# A nanobody against a Microviridae nonstructural protein

One leucine on a strand of the target sits beneath two side chains of the starting nanobody's CDR3, a tryptophan and another leucine. The target is a nonstructural protein from unclassified Microviridae, possibly a single domain of it. Structures and outcomes here all come from prediction, so each effect on binding is a plausible guess rather than a measurement.

Target sequence: MPDYRNKRMKVIVCIKDTAARVYGVPFVVQAAAQAVRSLRDEVNSKDSTSDVCKHPSDFELYELATFDEDSGNIAPFELPQLLCRAKDLKESD

Starting nanobody: EVQLVESGGGLVQPGGSLRLSCAASGSTLDNQNGAWYRQAPGKGRELVAGIDSEGRTVYADSVKGRFTISRDNAKNTLYLQMNSLRPEDTAVYYCAFKVWDPELEELVDYWGQGTLVTVSS

Modelled complex:
Amino acid sequence: MPDYRNKRMKVIVCIKDTAARVYGVPFVVQAAAQAVRSLRDEVNSKDSTSDVCKHPSDFELYELATFDEDSGNIAPFELPQLLCRAKDLKESD
Amino acid sequence: EVQLVESGGGLVQPGGSLRLSCAASGSTLDNQNGAWYRQAPGKGRELVAGIDSEGRTVYADSVKGRFTISRDNAKNTLYLQMNSLRPEDTAVYYCAFKVWDPELEELVDYWGQGTLVTVSS
């Protein structure tokens, strides 16, 4: 797929709290990789007090839909697609 | 690479049952969403059933109550139990997984080659 077309498509993602069984507020990113990287940074932060950092086994990152900036079309998946579990992003020394 | 092989298709009379299997190799898929799709002659491919890593399921309205998706993580296999089959269920059935590839940094679709189900008297 040409790189030019990737700049026109965004993804809609959210973090699910699996203990509460609640999907968080969805947000748009340029690419799913950016959301995965941001979650990895949060889980491994020494300074964060977030629930994701404290309880990574309770949180999962999902891709919900694509958003086509040229047409305005949102194309949702029939099921949210798991990108990663926060616990699996935890780095070890 | 991930490879998916469907089996269990065949010819069955209306009202009959079949159990489809999808054996995965090349990677463990127990953390990923699995799905069955079907494509009837002259039609587009449609979702039949999906299952996530926690066992939550979704079904097309046309099969709800008759079909059951399940998985056996020890055998790395996805199943579709099809009961009360109707002629309109005739299609090639495909299993599929959408998997995050950390090296490519994208979701990658994996599909089987399909298994034919014919429901006919």
């Amino acid at each position: 797929m040409p790189d030019y077309r990737n700049k026109r498509m965004k993804v809609i993602v959210c973090i699910k709290d699996t203990a509460a069984r609640v999907y968080g507020v969805p947000f748009v990113v340029q690419a799913a990789a950016q959301a995965v990287r941001s979650l990895r940074d949060e889980v491994n932060s020494k300074d964060s007090t977030s629930d994701v950092c404290k309880h990574p086994s309770d949180f999962e990152l999902y891709e919900l839909a694509t958003f086509d900036e040229d047409s305005g079309n949102i194309a949702p998946f029939e099921l949210p697609q798991l990108l990663c579990r926060a616990k699996d992003l935890k780095e070890s020394d | 690479e991930v490879q998916l092989v469907e089996s269990g298709g065949g010819l069955v009379q209306p009202g009959g049952s079949l159990r489809l299997s999808c054996a995965a190799s090349g990677s463990t898929l127990d953390n990923q969403n699995g799905a069955w799709y079907r494509q009837a002659p002259g039609k587009g491919r449609e979702l039949v059933a999906g299952i996530d890593s926690e066992g939550r399921t979704v079904y097309a309205d046309s099969v709800k109550g008759r079909f059951t998706i399940s998985r056996d993580n020890a055998k790395n296999t996805l199943y579709l139990q099809m009961n009360s089959l109707r002629p309109e269920d005739t299609a090639v059935y495909y299993c599929a997984f959408k998997v995050w590839d950390p090296e490519l940094e994208e979701l990658v679709d994996y599909w089987g080659q399909g298994t034919l189900v014919t429901v006919s008297s």

Numbering runs sequentially along each chain and follows no antibody scheme. That target leucine is L83, and the nanobody also reaches the neighboring E78–P80 loop and a helix carrying A32, A33 and V36. Each round makes one substitution in the incumbent, the best binder so far, and is judged against it.

## CDR3 and CDR2 along the strand and loop

Round 1. The binder's L107, in CDR3, rests against the target's L83. What does L107A do?

Result: Predicted binding is sharply reduced, and the complex has no reliable pose. Alanine is probably too short to cover L83.

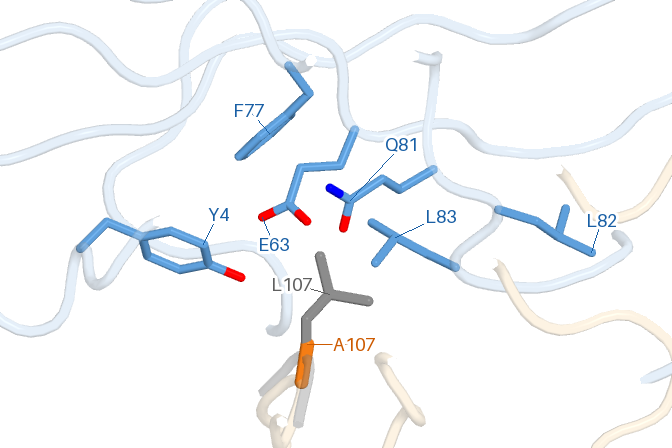
L107A near the target's E63, Q81 and L83, with the old side chain gray, the new one orange and target residues blue. Throughout, dashed lines are the polar contacts of just the one model drawn; a bond that most other predictions lack is treated as absent in the text.

Round 2. In CDR2, the binder's D52 only grazes the target's L79. How does D52R fare?

Result: It underperforms in silico, and its placement is uncertain. The added bulk or reversed charge may be responsible, but so faint a contact explains little.

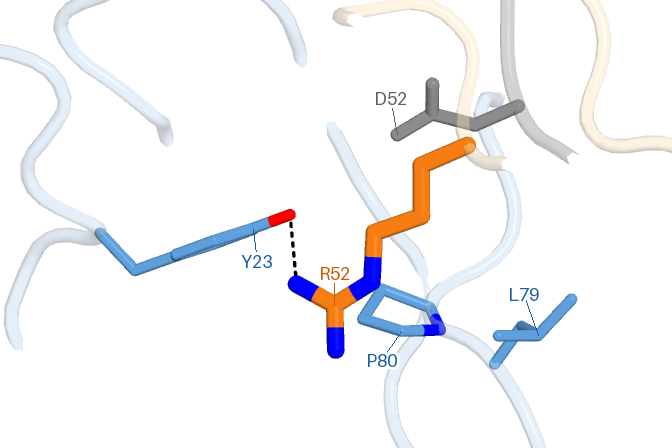
D52R beside the target's Y23, L79 and P80.

Round 3. What if the binder's L107, lying on the target's L83, becomes polar through L107N?

Result: The predicted effect is negative, with no dependable pose. Asparagine likely gives up nonpolar contact without reaching a polar partner.

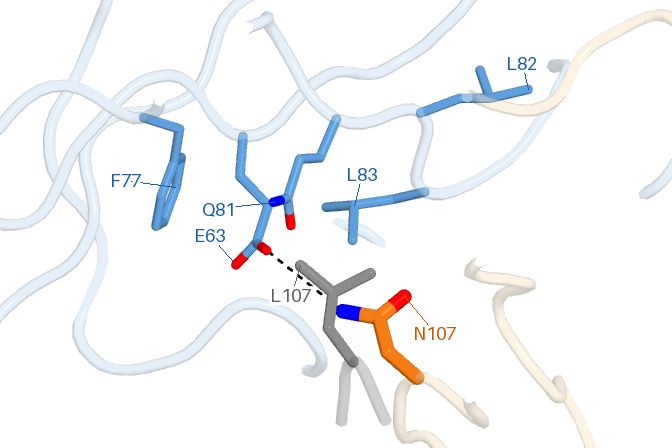
L107N near the target's E63, Q81 and L83.

Round 4. The binder's K98, in CDR3, leans on the target's Q81. Does K98R make a difference?

Result: Predicted binding is essentially unchanged, and the incumbent stays. Arginine keeps both the positive charge and the contact with Q81.

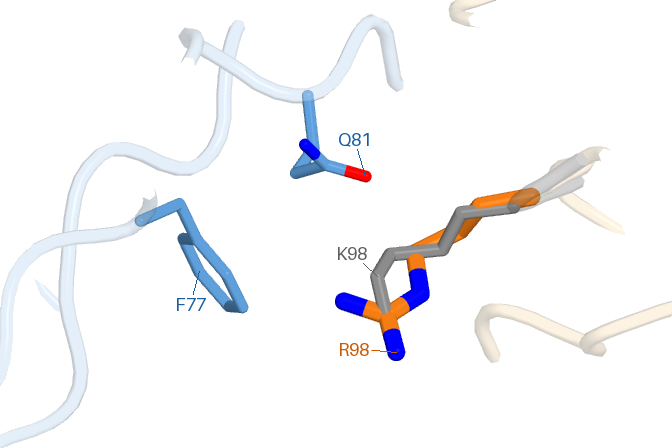
K98R with the target's F77 and Q81.

Round 5. How does L107R, which puts a long, charged side chain where the binder's leucine meets the target's L83, compare?

Result: It outperforms in silico and becomes the incumbent. R107 forms a salt bridge with the target's E63, lies against Q81 and hydrogen-bonds to the backbone of L82, while the binder's K98 loses its contact with Q81. Arginine's reach apparently opens up polar interactions worth more than the leucine contact.

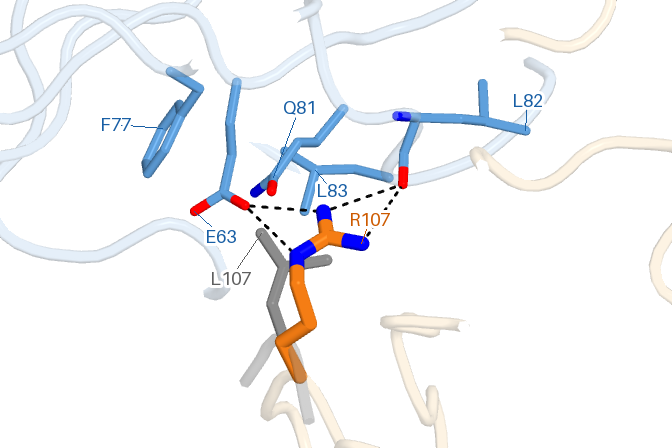
L107R among the target's E63, Q81, L82 and L83.

## CDR2 and CDR1 around L79 and L82

Round 6. The binder's V58, in CDR2, sits against the target's E78 and L79. What follows from V58A?

Result: The substitution is predicted to be harmful. A58 still meets L79 but no longer E78, so thinner coverage of the loop may contribute.

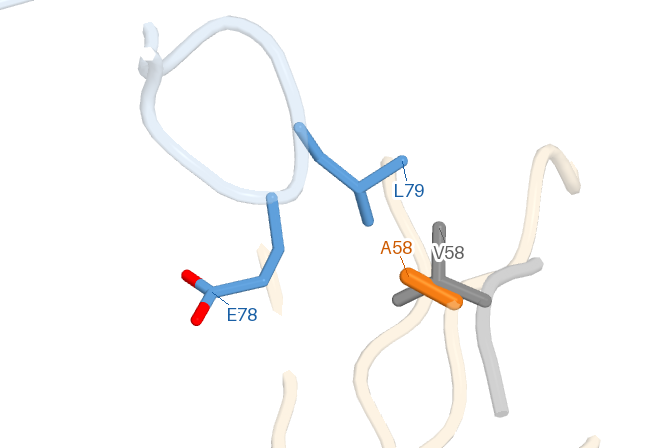
V58A beside the target's E78 and L79.

Round 7. In CDR1, the binder's Q32 just brushes the target's L82. What is the effect of Q32L?

Result: Predicted binding is greatly reduced, and no trustworthy pose emerges. Pairing two leucines sounds sensible, and the contacts do not reveal why it fares so poorly.

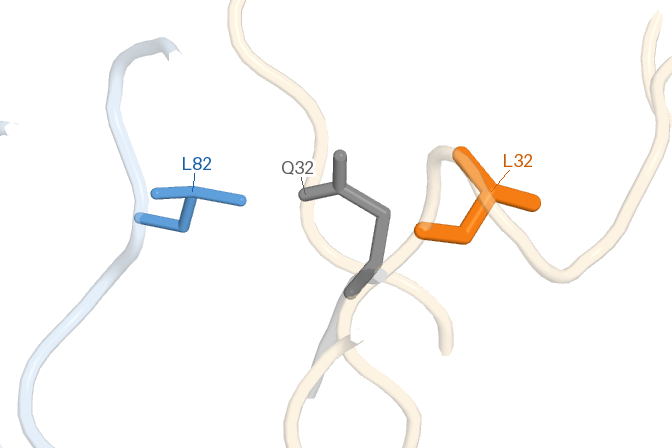
Q32L next to the target's L82.

Round 8. The binder's R56, in CDR2, touches and hydrogen-bonds to the target's Y23, close to the like charge of its K16. How does R56K do?

Result: Predicted binding is improved, and R56K joins L107R in the incumbent. K56 leaves Y23 and settles against the target's L79. Easing the repulsion from K16 while gaining this contact plausibly outweighs the lost hydrogen bond.

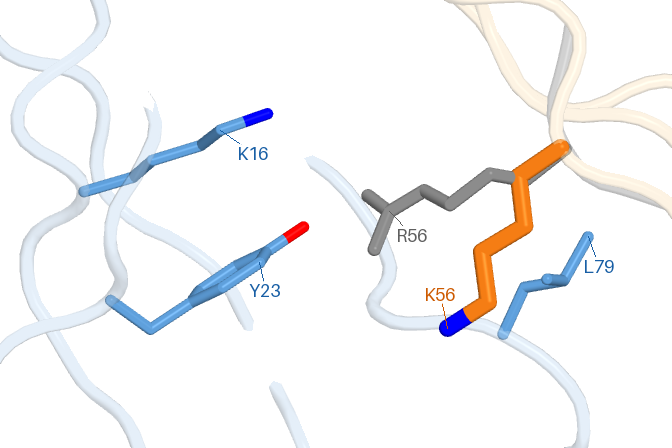
R56K with the target's K16, Y23 and L79.

Round 9. With K56 in place, the binder's V58 still touches the target's E78 and L79. What does V58A do here?

Result: It underperforms in silico. A58 retains both contacts, but the binder's N31 loses touch with the target's L82, and its N33 with L79. The cost may come from a small shift in how CDR1 sits.

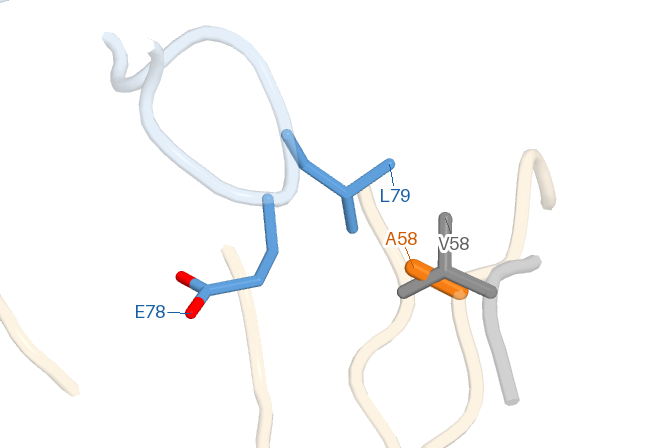
V58A and the target's E78 and L79.

## CDR3 between the strands and the helix

Round 10. The binder's K98 now has no steady partner on the target. What does K98R do in this setting?

Result: The predicted effect is strongly negative. R98 hydrogen-bonds to the target's Q81, but the binder's R107 loses its contact there. The two arginines seem to compete, which would explain why this substitution is harmless in silico when position 107 is leucine.

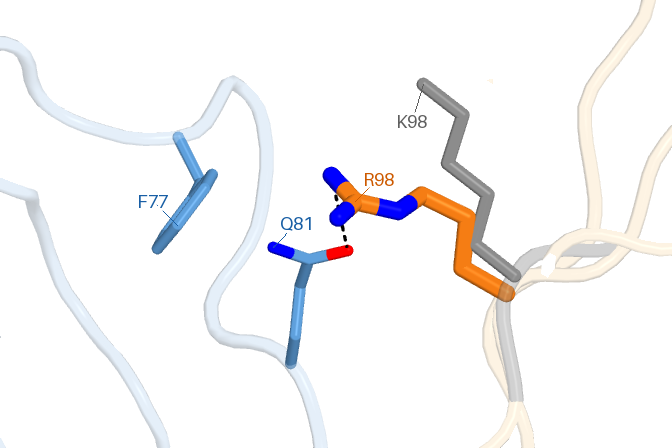
K98R near the target's F77 and Q81.

Round 11. The binder's R107 engages the target's E63, Q81 and L82 backbone. What happens with R107L?

Result: Predicted binding is much reduced. Leucine touches the target's E63, Q81 and L83 but can form neither the salt bridge nor the hydrogen bond, the likely cause. The binder's K98 regains Q81, while its N31 and K56 lose the target's L82 and L79, respectively.

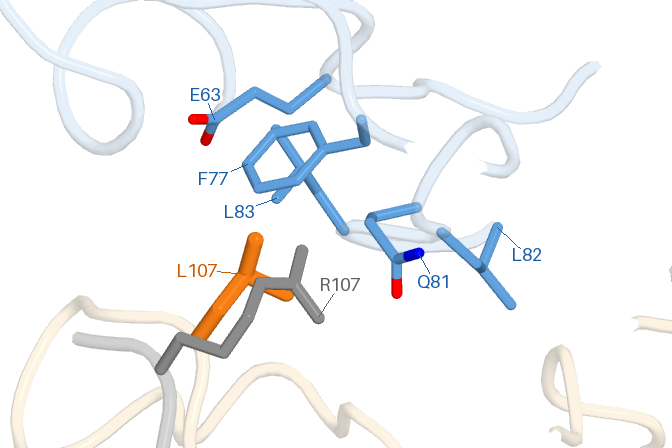
R107L among the target's E63, Q81, L82 and L83.

Round 12. How does R107S, a small polar replacement, compare with the binder arginine's hold on the target's E63, Q81 and L82?

Result: It underperforms by a wide margin in silico. Serine only skims the target's E63 and L83, though the binder's K98 returns to Q81. Polarity without length or charge appears insufficient.

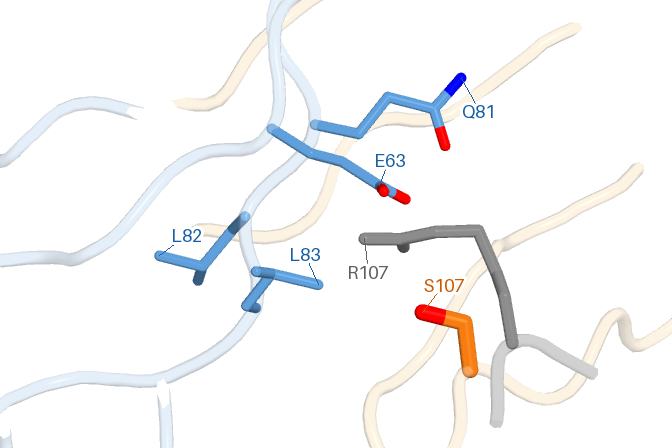
R107S with the target's E63, Q81, L82 and L83.

Round 13. The binder's W100, in CDR3, spans the target's A32, A33, V36 and L83. What comes of W100M?

Result: It is predicted to be very harmful, leaving the pose unresolved. A slim, flexible methionine probably cannot fill the space between helix and strand as the broad ring does.

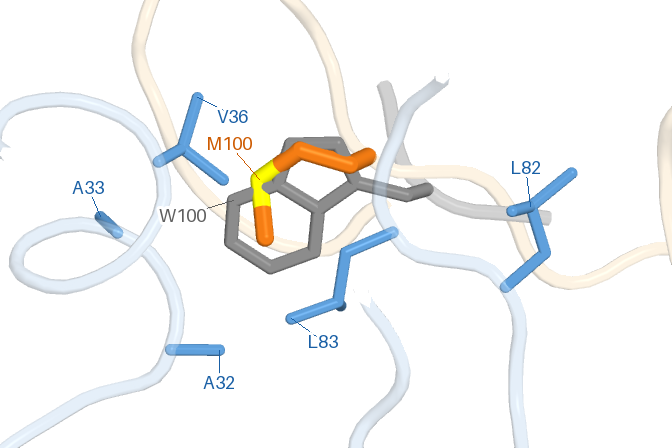
W100M against the target's A32, A33, V36 and L83.

## CDR1 and CDR2 at the strand and loop

Round 14. The binder's Q32 makes only glancing contact with the target's L82. How does Q32W fare?

Result: It is predicted to be helpful and is carried forward with R56K and L107R. W32 lies against the target's L82, although the binder's N31 loses L82 and its N33 loses L79. Given leucine's showing here, the gain likely reflects the ring's size and shape more than hydrophobicity alone.

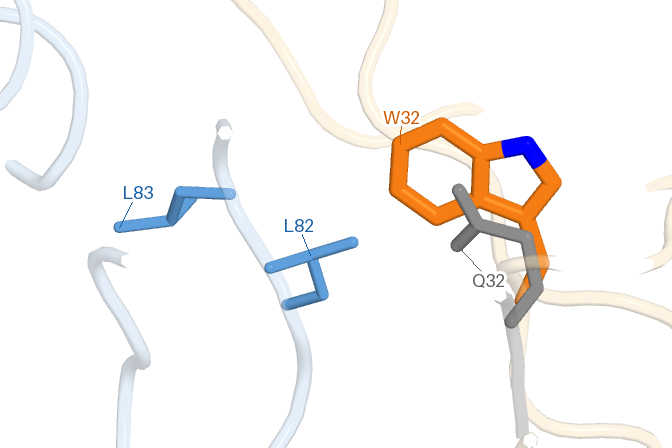
Q32W beside the target's L82 and L83.

Round 15. With W32 present, what does V58A do to the binder's contact with the target's E78 and L79?

Result: Predicted binding is about unchanged, so the incumbent keeps valine. A58 holds both contacts. The CDR1 contacts lost in round 9 are already absent, and W32 may make the interface less dependent on valine.

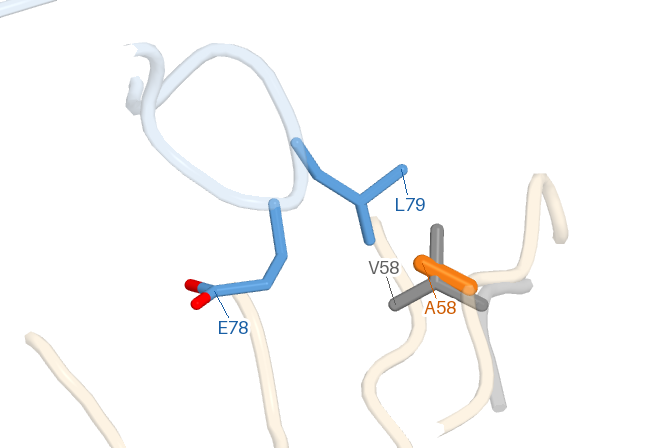
V58A against the target's E78 and L79.

Round 16. The binder's I51, in CDR2, is at the very edge of contact with the target's L79. Does the isomeric substitution I51L matter?

Result: The predicted effect is large and negative, with no convincing pose. The contacts do not explain it; isoleucine's branching may support the shape of CDR2.

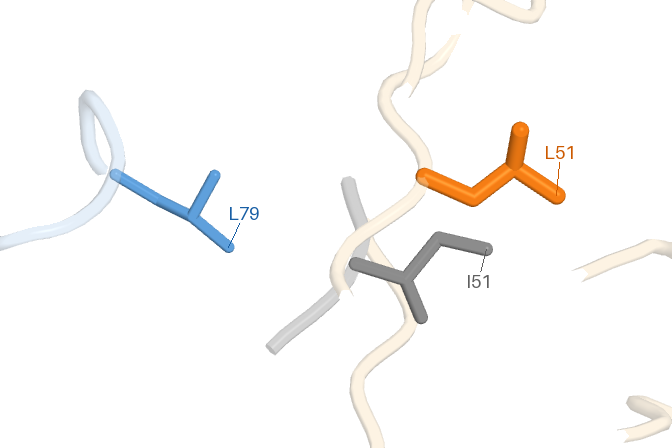
I51L near the target's L79.

Round 17. The binder's K56 rests on the target's L79. What does the nonpolar K56L do?

Result: Predicted binding is heavily reduced. L56 hardly reaches L79, and the binder's W32, V58 and R107 lose the target's L82, E78 and Q81, respectively. The binder's Y37 gains a hydrogen bond to the target's E78, and its K98 a backbone hydrogen bond with Q81, but its E54 nears the like-charged target E60. Lysine's longer chain may help hold the whole pose in register.

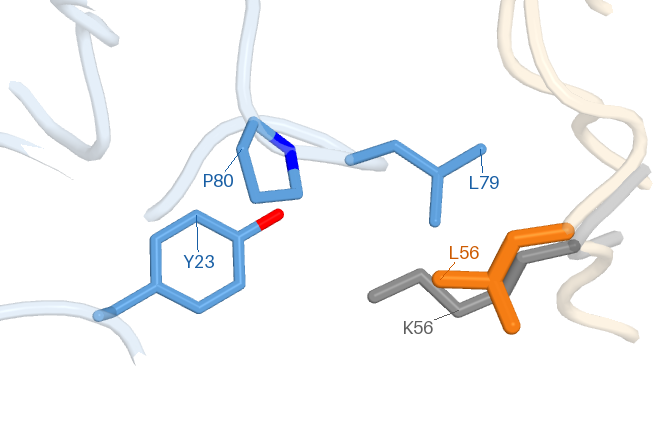
K56L with the target's Y23, L79 and P80.

## What the target wants from a binder

The best design combines Q32W, R56K and L107R. It far outperforms the start in silico, and its interface is predicted with confidence.

Final nanobody: EVQLVESGGGLVQPGGSLRLSCAASGSTLDNWNGAWYRQAPGKGRELVAGIDSEGKTVYADSVKGRFTISRDNAKNTLYLQMNSLRPEDTAVYYCAFKVWDPELEERVDYWGQGTLVTVSS

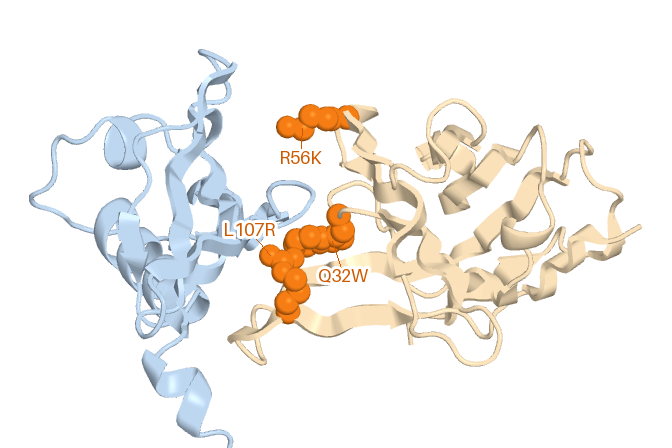
The whole final complex, with the target pale blue, the binder pale orange and side chains that differ from the start as orange spheres.

The predictions favor broad aromatic rings at two binder positions: W100 across the target's A32, A33, V36 and L83, and W32 on its L82. At binder position 107 they favor arginine, long enough to pair with the target's E63 while reaching Q81 and the L82 backbone. Against the target's L79 they prefer lysine at binder position 56 to arginine or leucine. Valine is the safer choice at 58, although alanine is tolerated once W32 is present.

Several binder contacts persist without being tested by substitution. E54 forms a salt bridge with the target's K16, N33 hydrogen-bonds to the target's P80 backbone, framework L47 meets the target's E78, and E105 meets the target's A33.

In the binder, the predictions argue against shorter, uncharged residues at 107, arginine at 98 alongside R107, methionine at 100 and leucine at 32. They also favor keeping I51 and D52, where the substitutions tried are predicted to be harmful even though these residues scarcely contact the target.